The target was a STAS/SEC14 domain-containing protein from Planctomycetia.

Target sequence: MAIQLSENADAKLLDVRVSGKLTAEDYGSFEPAVEALISQVGKIHVLFVMHDFHGWEMGAVWEDIKFATKHCSDISKIAMVGDSNWEKWMAMICKPFTLSTVKYFDAADEAAAKAWLSEE

Starting minibinder sequence: SEREARRRELRRALRVLLRRLEKAKEAMKEDDDAEELYRRARDAFDHAREAVEDDEDGDDDVDDRLDRLERRLRRVASLMALIVEELRRQ

Here is the predicted structure of the unmutated complex.
């Protein structure tokens, strides 16, 4: 499974774990849950954890762009947690507008990422 | 209107793609294949940006212009995917 999603509405947190290559089908399966959380709590924080992540299938890149443009004001913080190649994935996951703050953490620092998402 | 909302969405997608291209350029090393893919993606992006700037006049239906813009943006997104794949191999 390329994507796993869990949510904590009380913390306004979306936990997204990705591995392998994301497909357009993966976006179809997770987008409704994400949109439901946003509808429930408003702005959310995202923890985006990459483990052996190979990026996006070609069709999924366009789906990701569309998702980002629709929800650019619905996400306040993004903590990206990844392996030694995280800087190479920044090109595809960078903040689309000035409304979201993005911070990067090594895989060993996931707890620090969660702490940062909990800050004001 | 639905057309105006679509136009705004496509213009935002253009800005997202620009920022992602800028980040790809920063991540890029001395890799001729990645640089060629970037050049192609930037060229496709410039054509899409020109289409947005020319959105006022023409013989074409507004929907046809937005369809062409979306196809140009999809091409940029596809080239971005190839850039990321090439950078992963470094």
């Amino acid at each position: 499974m390329a994507i796993q999603l869990s949510e904590n509405a009380d913390a306004k947190l979306l936990d997204v774990r990705v591995s392998g290559k994301l497909t357009a089908e993966d976006y179809g399966s997770f987008e409704p849950a994400v949109e439901a959380l946003i509808s429930q709590v408003g702005k959310i924080h995202v923890l985006f954890v990459m483990h052996d992540f190979h990026g996006w299938e070609m069709g999924a890149v366009w789906e990701d762009i569309k998702f980002a443009t629709k929800h650019c004001s619905d996400i306040s913080k993004i903590a990206m947690v990844g392996d030694s190649n995280w800087e190479k994935w920044m090109a595809m996951i960078c903040k689309p507008f000035t409304l979201s703050t993005v911070k990067y953490f090594d895989a060993a620092d996931e707890a620090a990422a969660k702490a940062w998402l909990s800050e004001e | 209107s639905e057309r105006e909302a679509r136009r705004r969405e496509l213009r935002r997608a253009l800005r997202v793609l620009l920022r992602r291209l800028e980040k790809a350029k920063e991540a890029m090393k001395e890799d001729d294949d990645a640089e060629e893919l970037y050049r192609r993606a930037r060229d496709a992006f410039d054509h899409a940006r020109e289409a947005v700037e020319d959105d006022e006049d023409g013989d074409d239906d507004v929907d046809d212009r937005l369809d062409r813009l979306e196809r140009r943006l999809r091409r940029v997104a596809s080239l971005m995917a190839l850039i990321v794949e090439e950078l992963r191999r470094q």

Every structure and every effect on binding described here was computed rather than measured.

We begin with methionine in place of the binder's Arg12, and the short version was likely no change in predicted binding. On helix 1, the arginine had hydrogen-bonded to the backbone of target Thr69 and rested against Thr69, Cys72 and Phe97. Methionine, which has no side-chain donor, kept only the packing against Thr69, so the other contacts seemed to be worth little. The starting design remained the parent, the one on which the next variant was built.

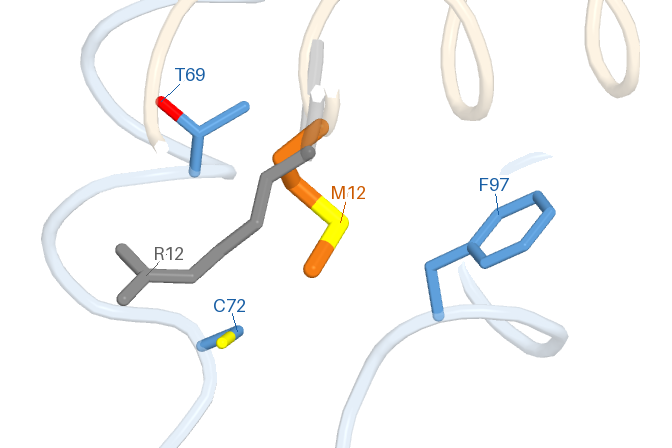
Methionine (orange) in place of binder Arg12 (gray), with target Thr69, Cys72 and Phe97 in blue. Each close-up shows one of several predicted models, with close polar atoms joined by dashes; the text follows the consensus of the predictions, so the two can differ.

Tyrosine in place of the binder's Arg74, on helix 3, was likely a setback. The arginine had lain against target Trp62. You might expect an aromatic ring to enjoy that neighbor, but the tyrosine could not be placed reliably, which left the cause unclear. The parent stood.

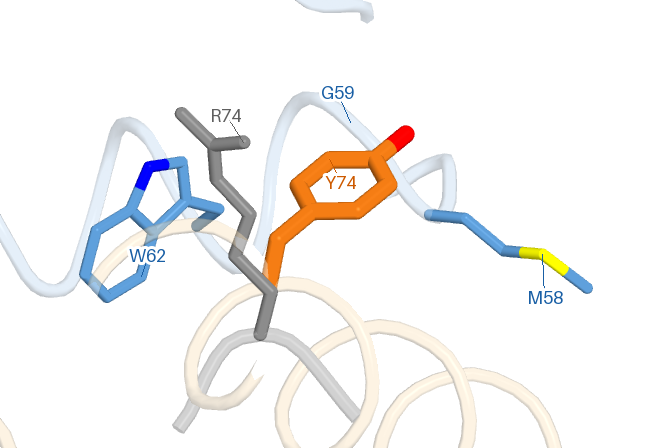
Tyrosine in place of binder Arg74, with target Met58, Gly59 and Trp62.

When valine in place of Glu9 and isoleucine in place of Arg15 were modeled together on the binder's helix 1, the complex was destabilized. Glu9 had only grazed target Thr69, while Arg15 had leaned on target Phe97. Neither replacement had a well-defined position. Both are beta-branched, a shape helices tend to dislike, but that was only a possible reason, and both were dropped.

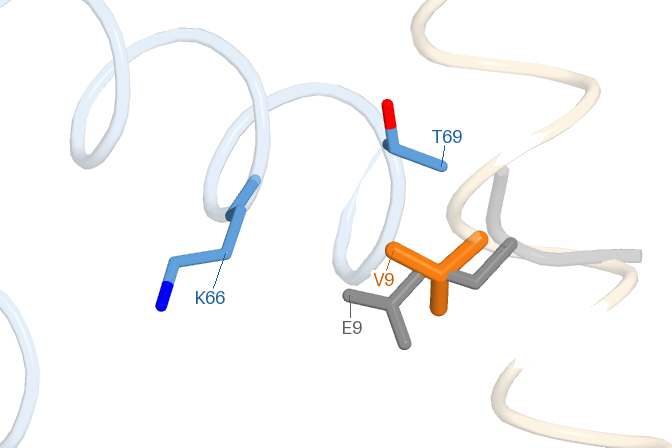
Valine in place of binder Glu9, with target Lys66 and Thr69.

The short version for tryptophan in place of binder Arg20, with methionine in place of Arg40, was no expected change in binding. Arg20, on helix 1, had formed a salt bridge with target Asp64 and touched Ile65 and Cys94. Tryptophan instead found the target's Trp56, Val61 and Phe97, perhaps trading the charge pair for a comparable amount of hydrophobic packing. Position 40, on helix 2, made no lasting contact either way. The parent was kept.

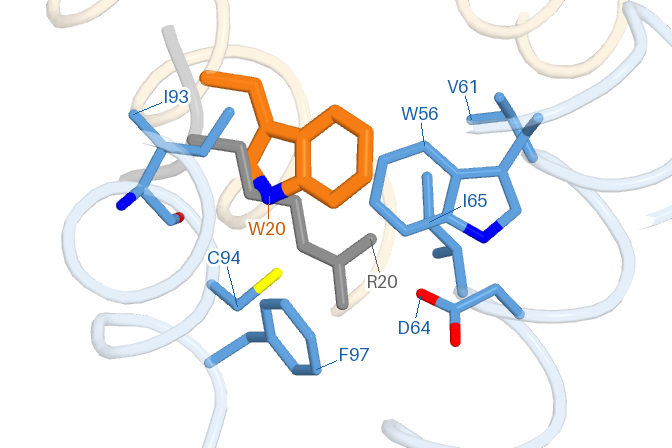
Tryptophan in place of binder Arg20, with target residues including Trp56, Val61, Asp64 and Phe97.

Glutamate in place of binder Lys23, paired with glycine in place of Val84, was likely a wash. On helix 1, position 23 moved from target Met90 to Ile93. On helix 3, position 84 gave up its contact with target Met92 and made a backbone hydrogen bond to target Trp86. Binder Val16 also lost touch with target Phe97. Gains and losses may have canceled, and neither mutation went forward.

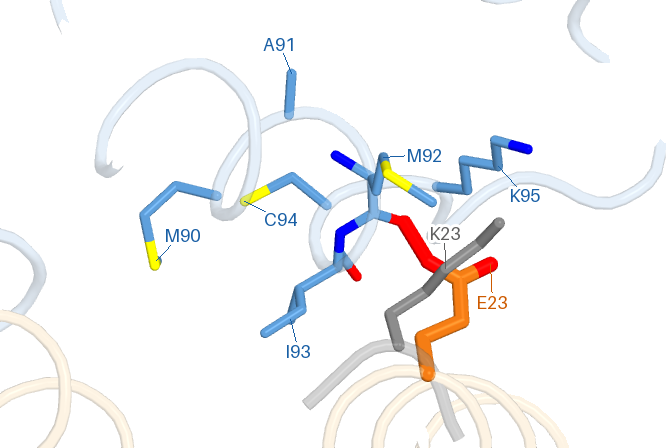
Glutamate in place of binder Lys23, with the target stretch from Met90 to Lys95.

When the binder was modeled with leucine in place of Lys23 and glutamine in place of Leu73, the complex was essentially unaffected. The new leucine sat against target Met92 and Ile93, whereas the lysine had met Met90. On helix 3, glutamine preserved the contact with target Trp62, suggesting some tolerance for a polar side chain there. Again the parent stayed.

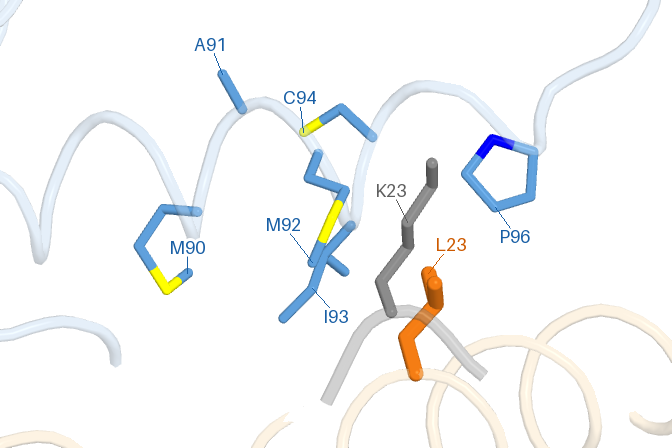
Leucine in place of binder Lys23, with target residues including Met90, Met92 and Ile93.

For phenylalanine in place of Val84 and methionine in place of Leu87, both on the binder's helix 3, the short version was far better predicted binding. The valine had reached only target Met92. Phenylalanine spread across the target's Trp56, Met90 and Ile93, and its backbone hydrogen-bonded to Trp86. Position 87 exchanged packing and a backbone hydrogen bond with target Lys88 for contacts with target Trp89 and Met90.

A broad ring and a flexible, greasy chain plausibly covered this nonpolar patch more fully. Because they arrived together, neither could take the credit alone. This variant became the parent.

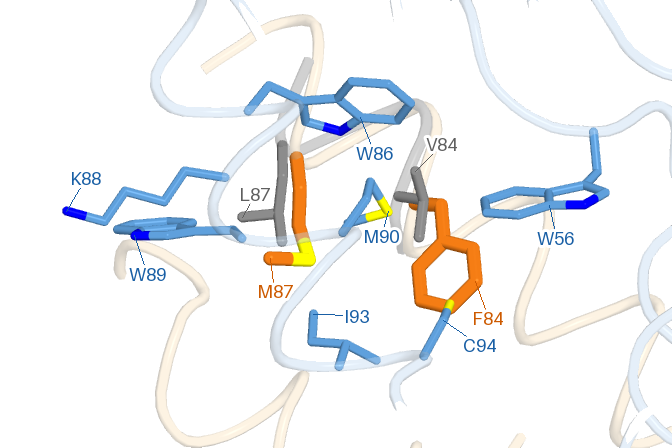
Phenylalanine and methionine in place of binder Val84 and Leu87, with target residues including Trp56, Trp86, Trp89, Met90 and Ile93.

Glutamate in place of binder Arg74, together with arginine in place of Leu82, was likely a step backward. Arg74 had sat near the like charge of target Lys66, so reversing it might sound attractive. Both helix 3 positions kept their target partners, Trp62 and Met58 respectively, and binder Ala81 even gained a contact with target Val61. The contacts did not explain the loss, and the pair was set aside.

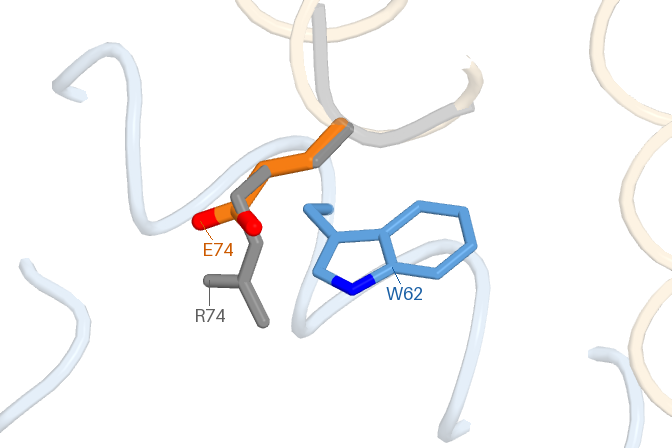
Glutamate in place of binder Arg74, with target Trp62.

With methionine in place of binder Arg20 and tyrosine in place of Arg88, the modeled complex was strongly destabilized. Methionine held on to target Ile65 and Ile93 and added Phe97, but lost the salt bridge to Asp64 and the arginine's packing and hydrogen bond at Cys94. Near the end of helix 3, tyrosine stayed against target His54 and Trp86 and added a hydrogen bond to His54. Elsewhere, binder Val16 left target Ile65, and binder Phe84 lost its backbone bond to target Trp86. The blame could not be divided, and neither mutation was kept.

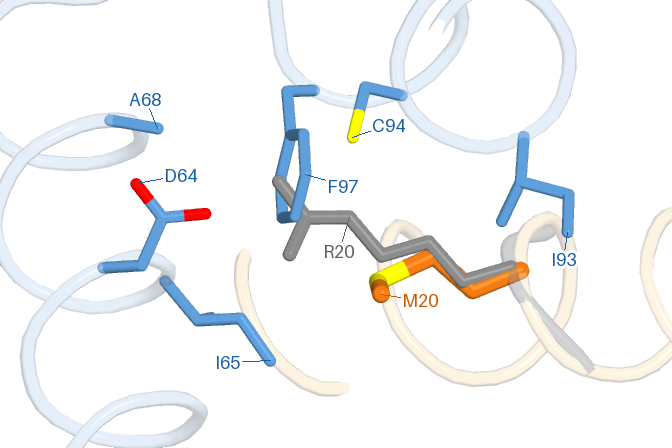
Methionine in place of binder Arg20, with target residues including Asp64, Ile65, Ile93, Cys94 and Phe97.

The short version for glutamate in place of binder Leu17 was much worse predicted binding. This helix 1 leucine had nestled against target Ile65, and the glutamate found no dependable placement. Pressing a carboxylate onto a hydrocarbon surface strips away its water without offering a partner, which probably accounted for the damage. The leucine stayed.

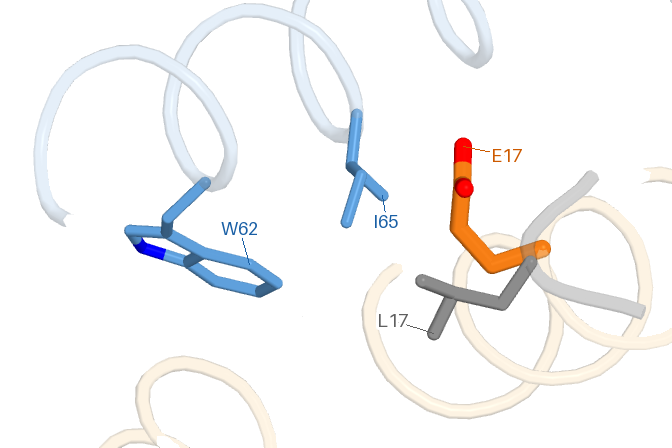
Glutamate in place of binder Leu17, with target Trp62 and Ile65.

Isoleucine in place of binder Arg20 was likely a setback. It touched only target Phe97, giving up the Asp64 salt bridge, the hydrogen bond to the Cys94 backbone, and the packing against Ile65, Ile93 and Cys94. Recall that tryptophan had been tolerated here, in a double mutation of the earlier parent. One reading was that a large ring could make up for the arginine's contacts while a smaller hydrophobe could not. Arg20 was retained.

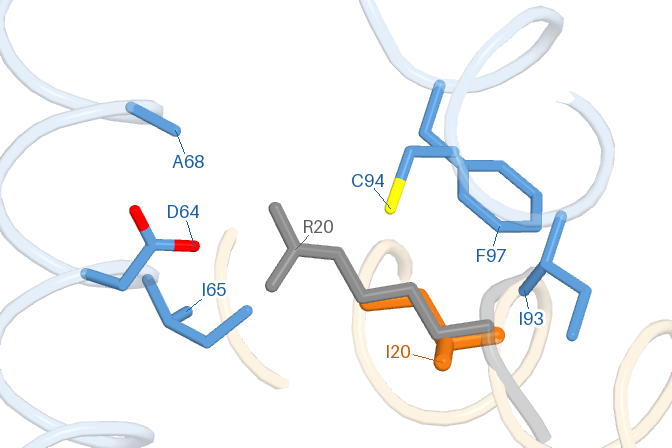
Isoleucine in place of binder Arg20, with target residues including Asp64, Ile65, Cys94 and Phe97.

When arginine in place of binder Lys23 was modeled, the complex was stabilized. The lysine had simply rested on target Ile93. Arginine lay against both Ile93 and the target's loop residue Lys95, and hydrogen-bonded to the backbone of each. The charge was unchanged, so the gain probably came from the guanidinium group, whose reach and spread of donors suit exposed backbone carbonyls. This variant became the parent, carrying Phe84 and Met87 with it.

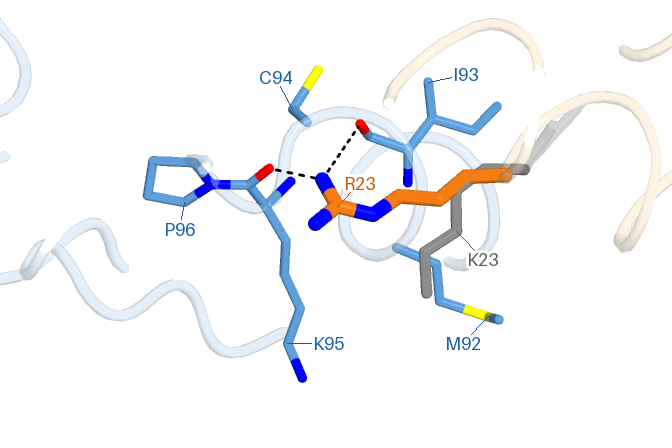
Arginine in place of binder Lys23, with the target stretch from Met92 to Pro96.

Arginine in place of binder Ala13, in short, gave far worse computed binding. The alanine, on helix 1, had fitted against target Trp62. Arginine touched more of the target, adding Ile65, Lys66 and Thr69, but the binder moved on the surface. Its Leu10 came off target Trp62 and its Met87 came off target Ile93, although Arg74 did escape the like charge of target Lys66. The site apparently had too little room for a long side chain, and the alanine stayed.

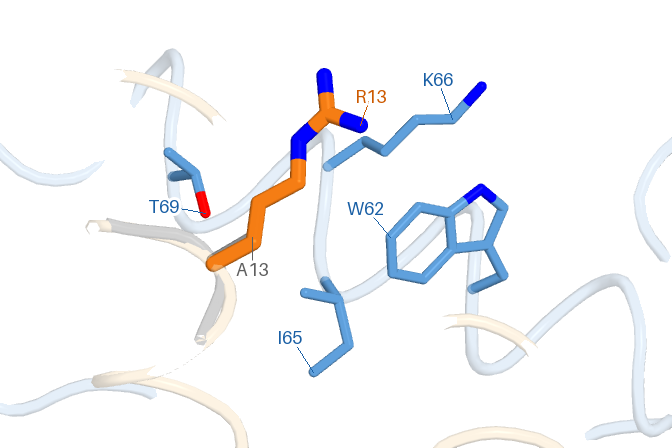
Arginine in place of binder Ala13, with target Trp62, Ile65, Lys66 and Thr69.

Phenylalanine in place of binder Met28 was likely a change for the worse. Neither side chain at this helix 1 position made a consistent contact with the target, and the one difference elsewhere was a hydrogen bond gained between binder Arg12 and the backbone of target Thr69. The interface offered no explanation, and the parent was unchanged.

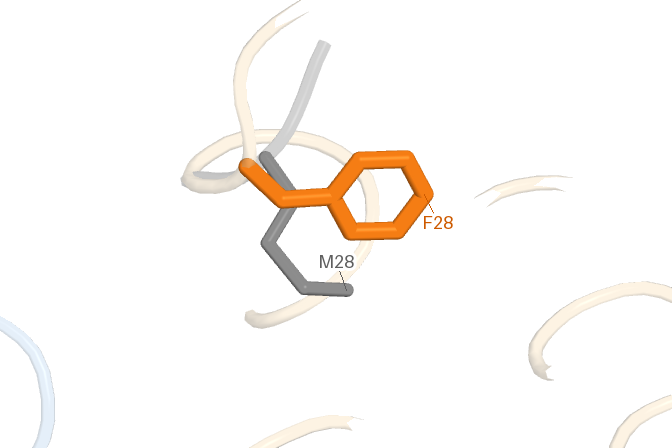
Phenylalanine in place of binder Met28, with no target residue near enough to show.

Modeling alanine in place of binder Glu9 gave a less stable complex. Both residues only brushed target Thr69, so direct contacts did not account for it. The glutamate might have helped balance the many arginines on its own helix, though that was conjecture. Glu9 was kept.

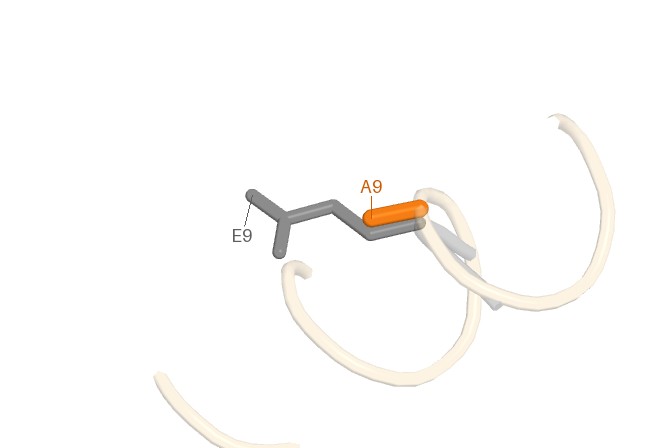
Alanine in place of binder Glu9, with no target residue near enough to show.

The short version for lysine in place of binder Arg19, with serine in place of Ala77, was weaker predicted binding. Position 19 on helix 1 still met target Phe97, and position 77 on helix 3 still met target Val61 and Trp62. A hydroxyl may have been unwelcome on that nonpolar surface, or lysine may have covered the phenyl ring less well than arginine. The two effects could not be separated, and both mutations were dropped.

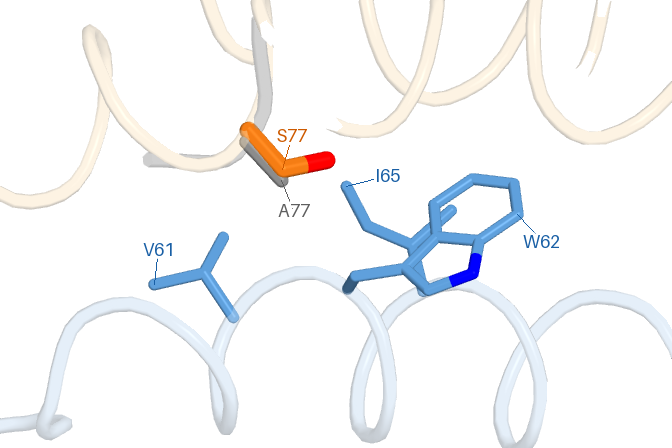
Serine in place of binder Ala77, with target Val61, Trp62 and Ile65.

Glycine in place of binder Ala77 was likely a setback. Without the methyl group, the packing against target Val61 and Trp62 faded to glancing contact with those residues and Met58. Binder Glu70 gained a salt bridge to target Lys66, and binder Ser78 a hydrogen bond to the backbone of target Met58. These apparently did not repay the lost packing, or glycine's tendency to loosen a helix, and the parent stood.

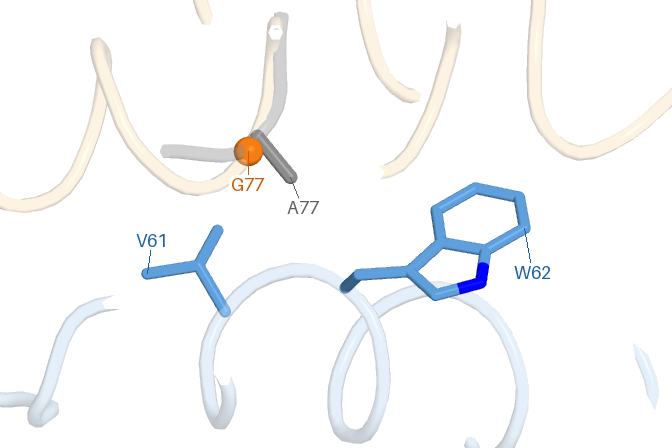
Glycine in place of binder Ala77, with target Val61 and Trp62.

When arginine in place of binder Ala77 was modeled, the complex was severely destabilized. Where alanine had tucked against target Val61 and Trp62, arginine could not be positioned with any certainty. Taken with serine and glycine, this suggested a snug, nonpolar space about the size of a methyl group. Ala77 remained.

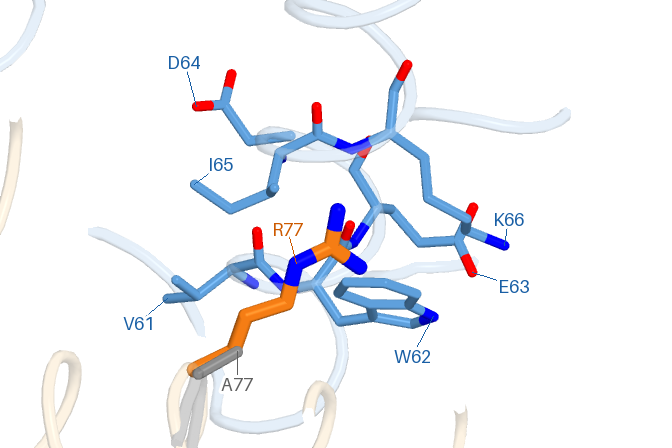
Arginine in place of binder Ala77, laid onto the parent's pose, with target Val61 through Lys66.

For arginine in place of binder Ala13 combined with tyrosine in place of Arg88, the short version was much weaker predicted binding. Arg13 again spread over target Trp62, Ile65, Lys66 and Thr69, and binder Leu10 again lost Trp62. The tyrosine hydrogen-bonded to target His54, stayed packed against it, and swapped target Trp86 for Trp89. Arg13 alone had already done heavy damage, so this showed only that tyrosine did not rescue it. Neither was adopted.

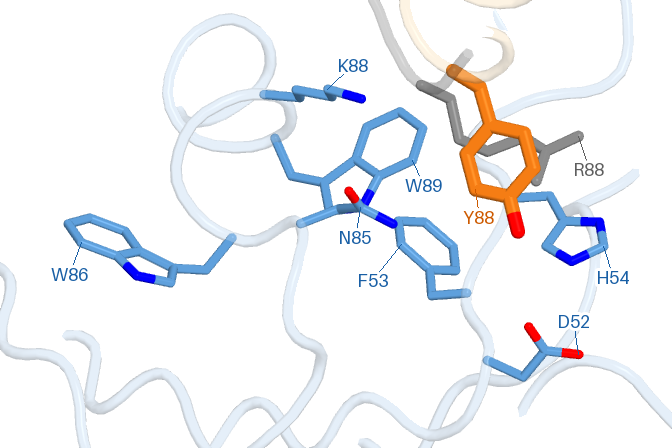
Tyrosine in place of binder Arg88, with target residues including His54, Trp86 and Trp89.

The best design therefore carried arginine in place of Lys23, phenylalanine in place of Val84 and methionine in place of Leu87. It was predicted to bind far better than the starting design, and its interface was modeled with confidence.

Final sequence: SEREARRRELRRALRVLLRRLERAKEAMKEDDDAEELYRRARDAFDHAREAVEDDEDGDDDVDDRLDRLERRLRRVASLMALIFEEMRRQ

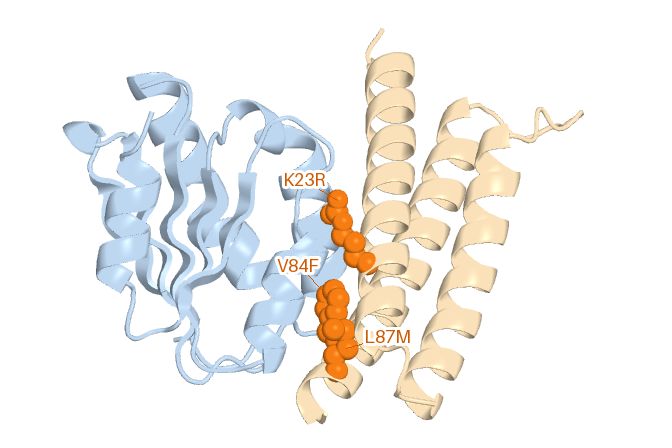
The whole final complex, with the target in pale blue, the binder in pale orange, and binder Arg23, Phe84 and Met87 as orange spheres.

So what did this target want? The predictions favored an interface carried by binder helices 1 and 3, with large hydrophobic side chains toward the end of helix 3. In the final complex, binder Phe84 lay against target Trp56, Val61, Met90 and Ile93, and binder Met87 joined it on Ile93. Around target Val61, Trp62 and Ile65, they favored a close, nonpolar fit, with alanine at binder positions 13 and 77 and leucine at 17. Binder Leu10, Glu70, Leu73 and Arg74 completed the surround of Trp62.

The favored polar side chains had specific partners. Arginine at binder position 23 reached the backbone of target Ile93 and Lys95, and arginine at 20 paired with target Asp64, with tryptophan a possible alternative there. Binder Glu85 formed a salt bridge with target Lys21, although its worth was never tested.

The predictions argued against bulky, charged residues at binder positions 13 and 77, glycine at 77, a negative charge at 17, a medium-sized hydrophobe at 20 and tyrosine at 74. They also favored leaving Glu9 and Met28 alone, despite how little either touched the target. Added bulk was favored on the target's hydrophobic patch around Met90 and Ile93, while the alanines facing Trp62 were best kept small.